Scientist: The surface this nanobody covers is a mostly helical face of an HPt domain-containing protein from Flavobacteriia, where hydrophobic side chains lie beside histidines and lysines. Residues are numbered sequentially along each chain, not by an antibody scheme.

The target is: MEQPNLSLIKEIAGNDEDFQNSIFSILKKEFPIERDLYMENFGAQDLEKAADDVHKLKHKISLLGLPKGFEIATKYEKELRASNTELHDNFVEILNKIHVYLNN

The starting binder is: QLQLVETGGGLVKPGGSLRLSCVVSGFNFTNHYMAWVRQAPGKELEWVSSIEPDEGKGYYEDSVKGRFTISTDNAKNTLYLQMSSLKPEDTAVYYCAREVLSRSLYAYWGQGTQVTVSS

Here is the predicted structure of the unmutated complex.
Amino acid sequence: MEQPNLSLIKEIAGNDEDFQNSIFSILKKEFPIERDLYMENFGAQDLEKAADDVHKLKHKISLLGLPKGFEIATKYEKELRASNTELHDNFVEILNKIHVYLNN
Amino acid sequence: QLQLVETGGGLVKPGGSLRLSCVVSGFNFTNHYMAWVRQAPGKELEWVSSIEPDEGKGYYEDSVKGRFTISTDNAKNTLYLQMSSLKPEDTAVYYCAREVLSRSLYAYWGQGTQVTVSS
């Protein structure tokens, strides 16, 4: 089972520690906002807006080294735009892993 | 070592077409989001288009939808932007970049290629 990690962020930033820290700081700021928006739009059954939220979150999922999570999010975004919510619980599980990782 | 080189810009009349190319060396971009961004004189950088790594789906800023097409040639490690129905407001320096965060943070810039749309 994959876990969030910094390997891709370190590859992008190389030895530029300031750039690495900047990326991580933005993730810590934006991720909880985007997760809360997703939960709000999904709960309101605004599935088109929820799919837009999944799109933003899947980019962060990929950046945090979760290729299987990215694959699920990509499928889920498409399904949401077709009013299929089957992958909601799987998607929330991925978000919870990231939440725990970013707050340790 | 790592390098992105944009080419294909030029002077074109309104309604014309250009194809921009971005040759990437030093990393395999096919597993990463790639983007075209532009900067008009005196303006901030504006996201134009992105291409996602999995399905190669293109995403576009509203004002270029239907006129611009982003694509890749993985064998040549090259990103393209096909621009058609060009308008004076498309005048800008066009950059290709690695998209780090959706439409907000980019890495590995080229020097850019100038596109000028004028009658």

How do they meet?

Colleague: The binder's CDR3 loop lies across target Ile12, Phe19, Ile23, Ile26, His59, Lys60 and Leu63, while CDR1 and CDR2 reach the area around target His55, Lys58 and Phe70. All structures and binding outcomes here are computed predictions, not measurements.

Scientist: Does p.Leu105Asn strengthen the binder's hold on the target?

Colleague: No, predicted binding gets weaker. Leu105 in CDR3 rests against target Phe19, and with asparagine there is no reliable model of the complex. A polar amide is probably a poor partner for that aromatic ring.

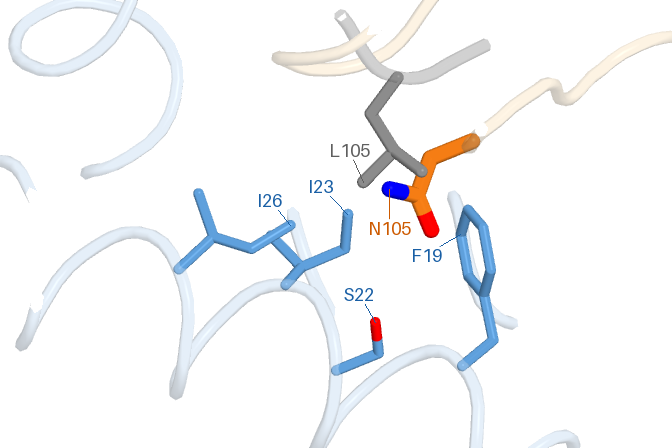
The p.Leu105Asn site, with the old side chain gray, the new one orange, and target Phe19, Ser22, Ile23 and Ile26 blue. Each close-up shows one of several predicted models, with close polar atoms joined by dashes; the text follows the consensus of the predictions, so the two can differ.

Scientist: Is the p.Tyr59Met mutant a weaker or stronger partner?

Colleague: Weaker, the prediction suggests. Binder Tyr59 in CDR2 lies against target His55, and the mutant cannot be placed with confidence. A flat ring may suit the histidine better than a flexible chain does.

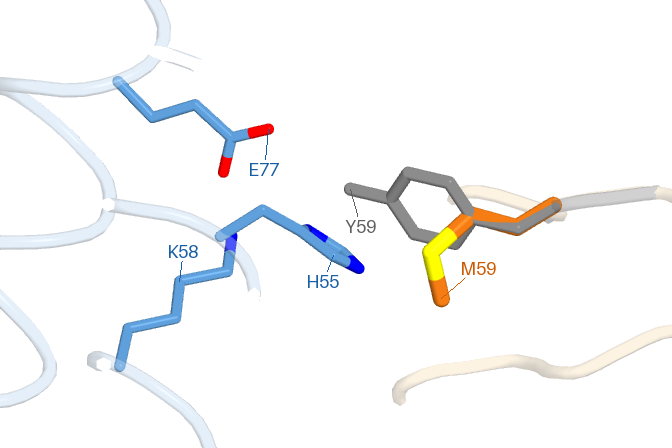
The p.Tyr59Met mutant laid onto the earlier design's pose, with target His55, Lys58 and Glu77.

Scientist: Does the p.Leu101Glu mutant gain or lose affinity?

Colleague: It loses predicted affinity. Leu101 in CDR3 nestles among target Ile26, Lys60 and Leu63, whereas glutamate leaves the binding mode uncertain. Even with a lysine nearby, burying a charge in that largely hydrophobic spot is likely costly.

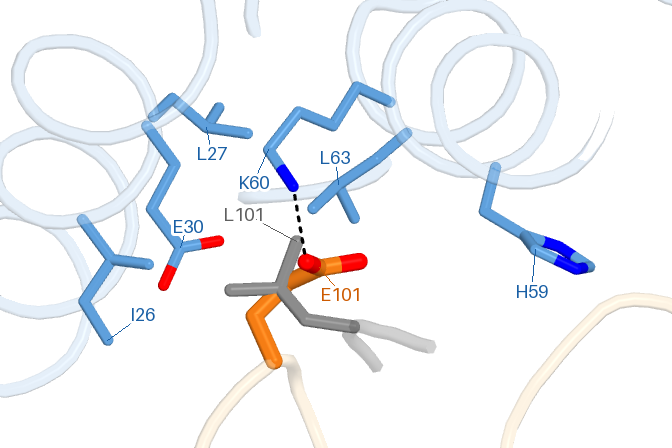
The p.Leu101Glu site, with target Ile26, Leu27, Glu30, His59, Lys60 and Leu63.

Scientist: Does p.Glu99Asn raise, lower or preserve binding?

Colleague: It lowers predicted binding sharply. Glu99 in CDR3 only grazes target His59, yet the mutant has no dependable docked arrangement. So light a contact doesn't explain the loss; perhaps the glutamate supports the loop's shape.

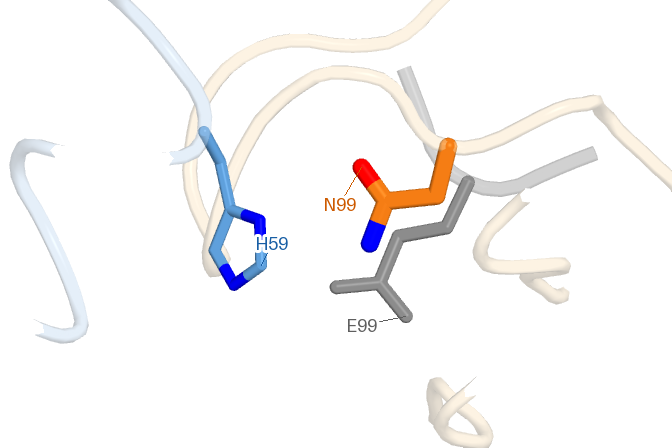
The p.Glu99Asn site, with target His59.

Scientist: Would p.Ser102Ala make a stronger or a weaker candidate?

Colleague: Stronger, by prediction, and it replaces the start as the best design so far. Both side chains at this CDR3 position touch target His59. Binder Glu99 gains a hydrogen bond to that histidine, while binder Val100 loses its backbone hydrogen bond to it and binder Glu55 loses its salt bridge to target Lys78. Dropping the hydroxyl may make the position easier to bury.

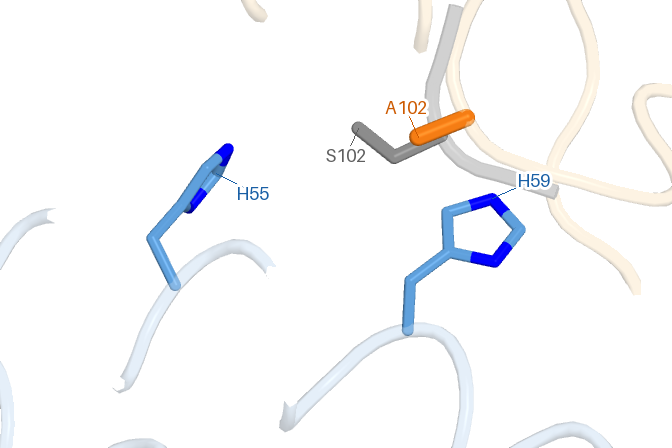
The p.Ser102Ala site, with target His55 and His59.

Scientist: Tighter or looser binding after p.Tyr33Leu?

Colleague: Much looser, as modelled. Tyr33 in CDR1 spans target His59 and Phe70, and leucine yields no convincing complex. It is hydrophobic, but probably lacks the reach and flat face to meet both rings.

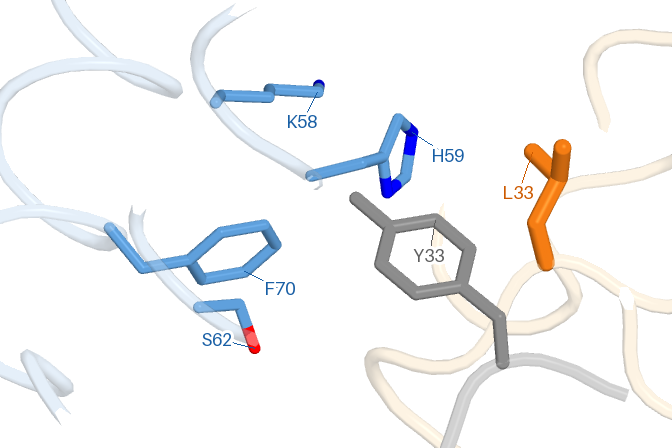
The p.Tyr33Leu site, with target Lys58, His59, Ser62 and Phe70.

Scientist: Does p.Ala102Leu strengthen binding?

Colleague: No, predicted binding stays about the same, so Ala102 remains. Leucine keeps the contact with target His59 and extends to target Lys56, but binder Glu99 loses its hydrogen bond to His59. There seems to be room for bulk, with the gain and loss perhaps cancelling.

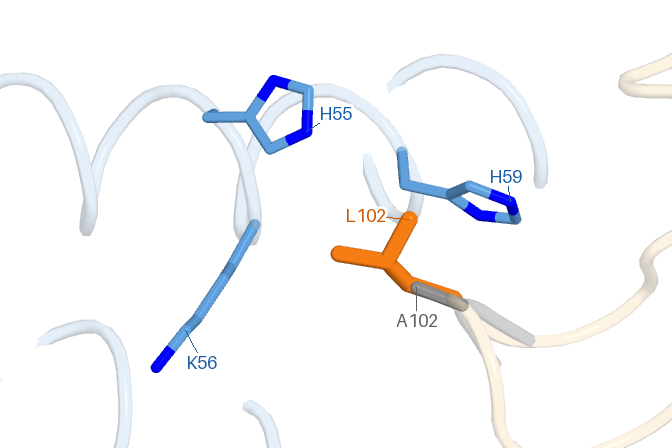
The p.Ala102Leu site, with target His55, Lys56 and His59.

Scientist: Is the p.Val100Leu mutant a weaker or stronger partner?

Colleague: Far weaker, in the prediction. Val100 in CDR3 fits against target Ile12 and Ile23, and with leucine the binder finds no clear placement. Both are hydrophobic, so shape is the likely issue: leucine is longer and branches farther from the backbone.

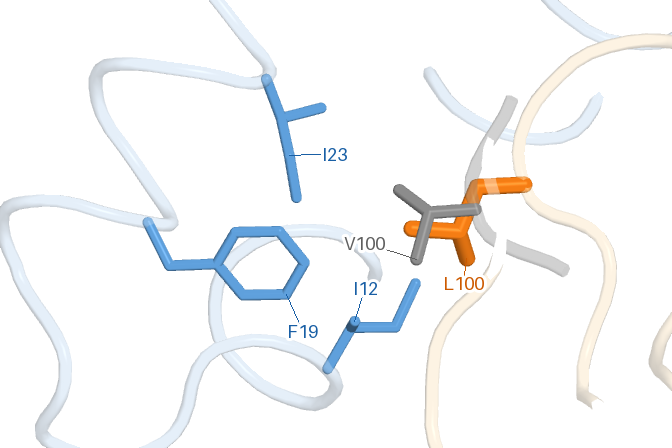
The p.Val100Leu site, with target Ile12, Phe19 and Ile23.

Scientist: Against the best design so far, does p.Arg98Tyr gain or lose affinity?

Colleague: It gains predicted affinity and is carried forward with Ala102. Like arginine, tyrosine at this CDR3 position leans on target Ile12, and an uncharged ring plausibly suits that side chain better. Binder Asn31 now meets target Leu8. Binder Glu99 settles against target His59, exchanging its earlier hydrogen bond for a backbone one.

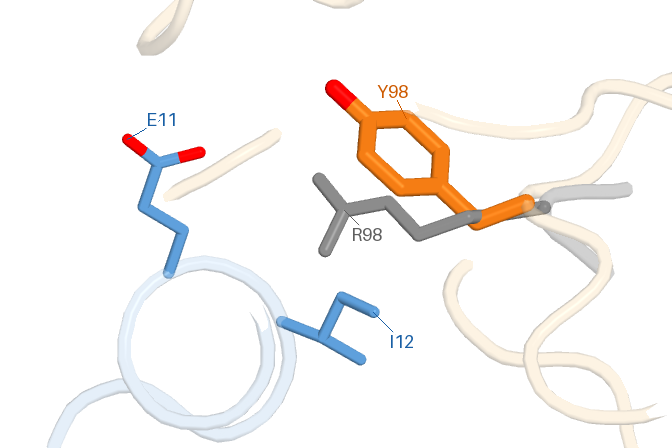
The p.Arg98Tyr site, with target Glu11 and Ile12.

Scientist: Tell me whether p.Tyr33Phe raises, lowers or preserves binding.

Colleague: It lowers computed binding. Phenylalanine still meets target His59 and Phe70, though binder Asn31 leaves target Leu8. The tyrosine hydroxyl seems to contribute, but the contacts don't show how.

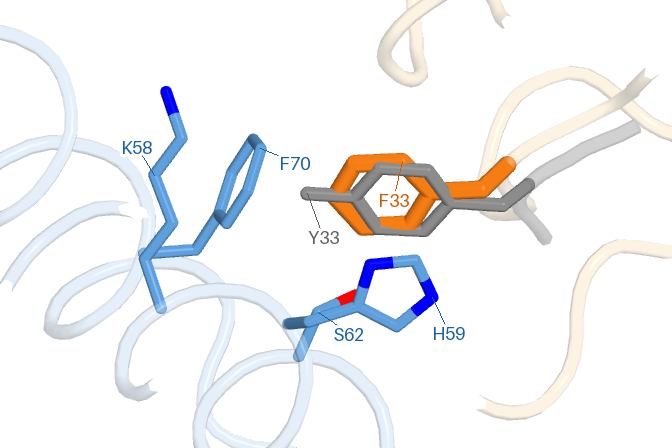
The p.Tyr33Phe site, with target Lys58, His59, Ser62 and Phe70.

Scientist: Would the p.Glu52Tyr mutant be a stronger or a weaker candidate?

Colleague: It is expected to be weaker. Glu52 in CDR2 forms a salt bridge with target Lys58 and touches target Phe70; tyrosine keeps only the latter contact. Binder Glu55 takes over the bridge and reaches target Thr74, and binder Tyr33 adds target His55. However, binder Asn31, His32 and Pro53 lose their links to target Leu8, Glu11 and Phe70, respectively. The rearrangement apparently costs more than it recovers.

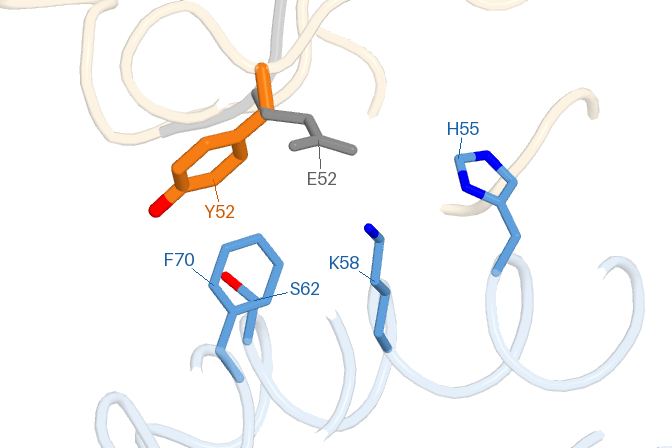
The p.Glu52Tyr site, with target His55, Lys58, Ser62 and Phe70.

Scientist: Tighter or looser after p.Tyr108Phe?

Colleague: Looser, as predicted. Tyr108 in CDR3 lies against target Ile12 and hydrogen-bonds to its backbone. Phenylalanine keeps the packing but has no hydroxyl for the bond. Contacts from binder Asn31, His32 and Glu52 to target Leu8, Glu11 and Phe70 also go, so the missing bond need not be the cause.

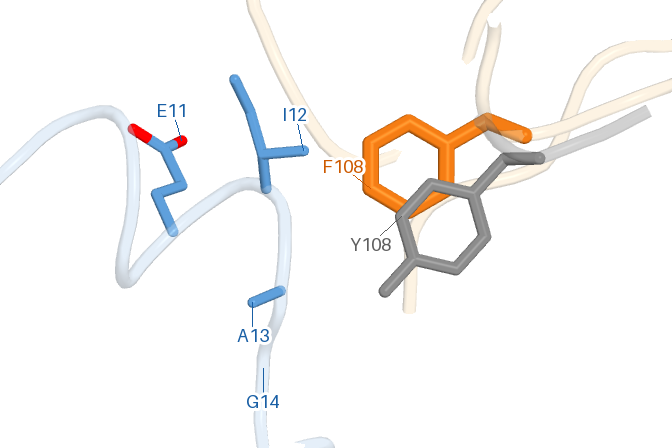
The p.Tyr108Phe site, with target Glu11, Ile12, Ala13 and Gly14.

Scientist: Does p.Pro53Val strengthen binding?

Colleague: No, modelled binding gets much weaker. Pro53 in CDR2 sits against target Phe70, while valine makes no lasting contact with the target. Binder Glu52 also leaves Phe70, binder His32 loses its hydrogen bond to target Glu11, and binder Phe27 meets target Leu8 as Asn31 leaves it. Proline may both supply a packing surface and hold the loop's turn.

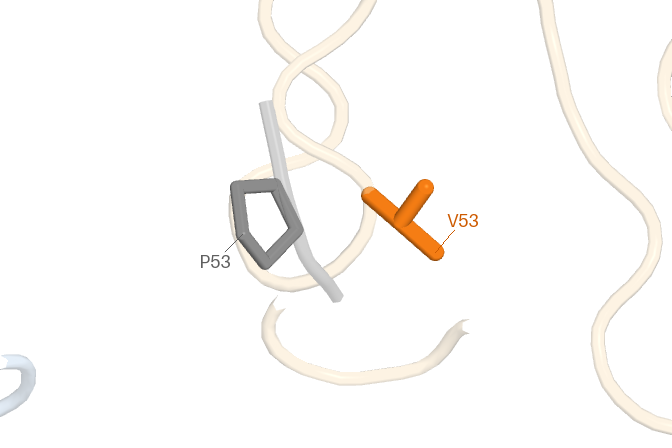
The p.Pro53Val site, with the old binder laid onto the new pose and no target residue near enough to draw.

Scientist: Is the p.Tyr108Lys mutant a weaker or stronger partner?

Colleague: Apparently neither, going by the prediction, so Tyr108 stays. Lysine lacks the backbone hydrogen bond and only brushes target Ile12, while binder Tyr59 gains a hydrogen bond to target His55. Unlike phenylalanine, it leaves the other contacts intact, which suggests that Tyr108's own bond is dispensable when the rest holds.

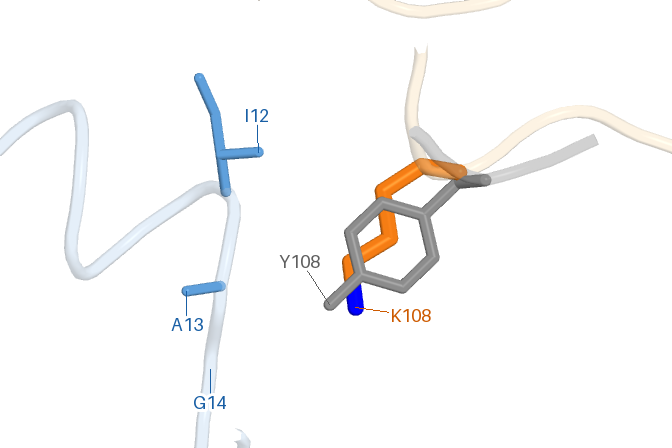
The p.Tyr108Lys site, with target Ile12, Ala13 and Gly14.

Scientist: Does the p.Tyr33Gln mutant gain or lose affinity?

Colleague: It loses a great deal of predicted affinity. Without the ring against target His59 and Phe70, no trustworthy complex emerges. Glutamine and leucine both cost more than phenylalanine, suggesting that an aromatic ring matters most here and a polar group cannot stand in for it.

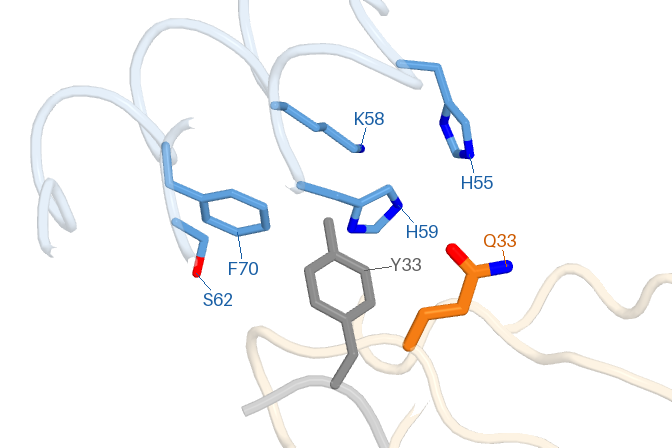
The p.Tyr33Gln site, with target His55, Lys58, His59, Ser62 and Phe70.

Scientist: Does p.Leu105Ile raise, lower or preserve binding?

Colleague: It lowers predicted binding. Isoleucine retains target Phe19 and adds target Ile26, while binder Asn31 parts from target Leu8. Those contacts don't clearly explain the decline, though branching next to the backbone may suit this loop less well.

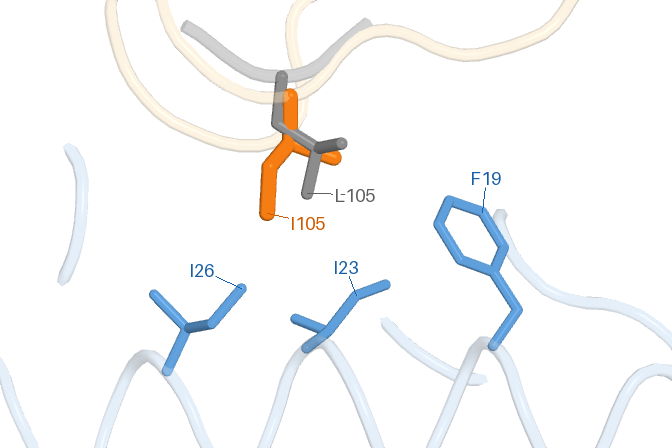
The p.Leu105Ile site, with target Phe19, Ile23 and Ile26.

Scientist: Would p.Ala107Lys make a stronger or a weaker candidate?

Colleague: Stronger, as computed, and the replacement is kept. Alanine at this CDR3 position touches target Phe19; lysine also reaches target Ile12, probably using the hydrocarbon part of its chain. Target Asp16 is nearby, but no salt bridge appears. Binder Asn31 loses target Leu8 here too, so that contact seems inessential.

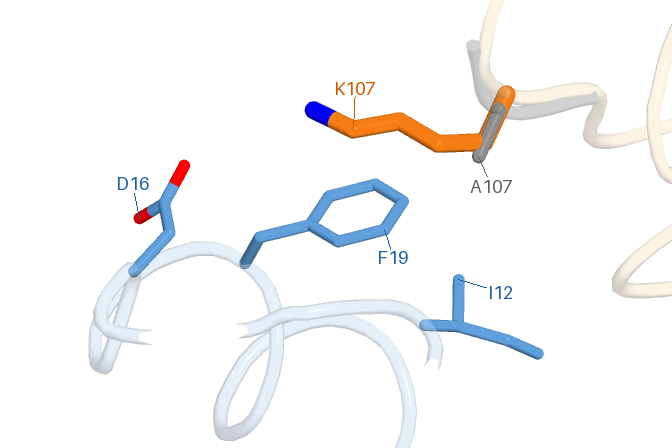
The p.Ala107Lys site, with target Ile12, Asp16 and Phe19.

Scientist: Which design comes out best overall?

Colleague: The one combining p.Ser102Ala, p.Arg98Tyr and p.Ala107Lys, all in CDR3. It is predicted to bind far better than the start, with moderate confidence in the modelled interface.

Its sequence is: QLQLVETGGGLVKPGGSLRLSCVVSGFNFTNHYMAWVRQAPGKELEWVSSIEPDEGKGYYEDSVKGRFTISTDNAKNTLYLQMSSLKPEDTAVYYCAYEVLARSLYKYWGQGTQVTVSS

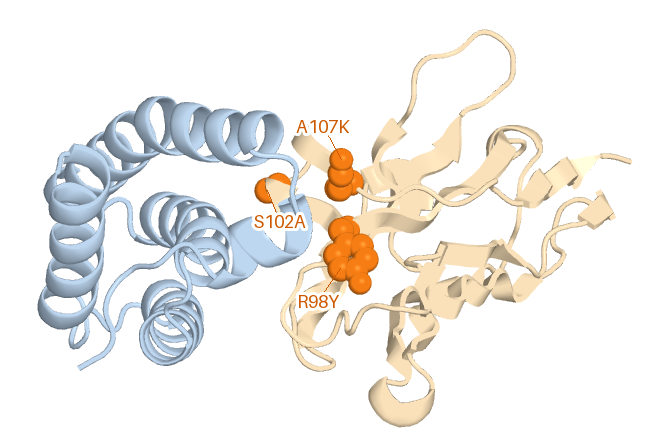
The whole final complex, with the target pale blue, the binder pale orange, and the side chains that differ from the start as orange spheres.

Scientist: So what does this target want from a binder?

Colleague: The predictions favor closely fitted hydrophobic side chains over target Ile12, Phe19, Ile23, Ile26 and Leu63. Binder Val100, Leu101 and Leu105 supply them, helped by a ring at 98 and a long side chain at 107. Around target His55, His59 and Phe70, they favor the rings of binder Tyr33, Pro53 and Tyr59, with binder Glu52 pairing with target Lys58. They also favor keeping binder Glu99 and placing a nonpolar residue at 102, where alanine suffices. Binder position 108 accepts tyrosine or lysine, but fares worse with phenylalanine.

They argue against polar or charged replacements at binder 101 and 105, removing the rings at 33, 53 or 59, and trading the acid at 52 for bulk. Even conservative replacements deserve caution: leucine at 100, isoleucine at 105 and phenylalanine at 33 all weaken predicted binding.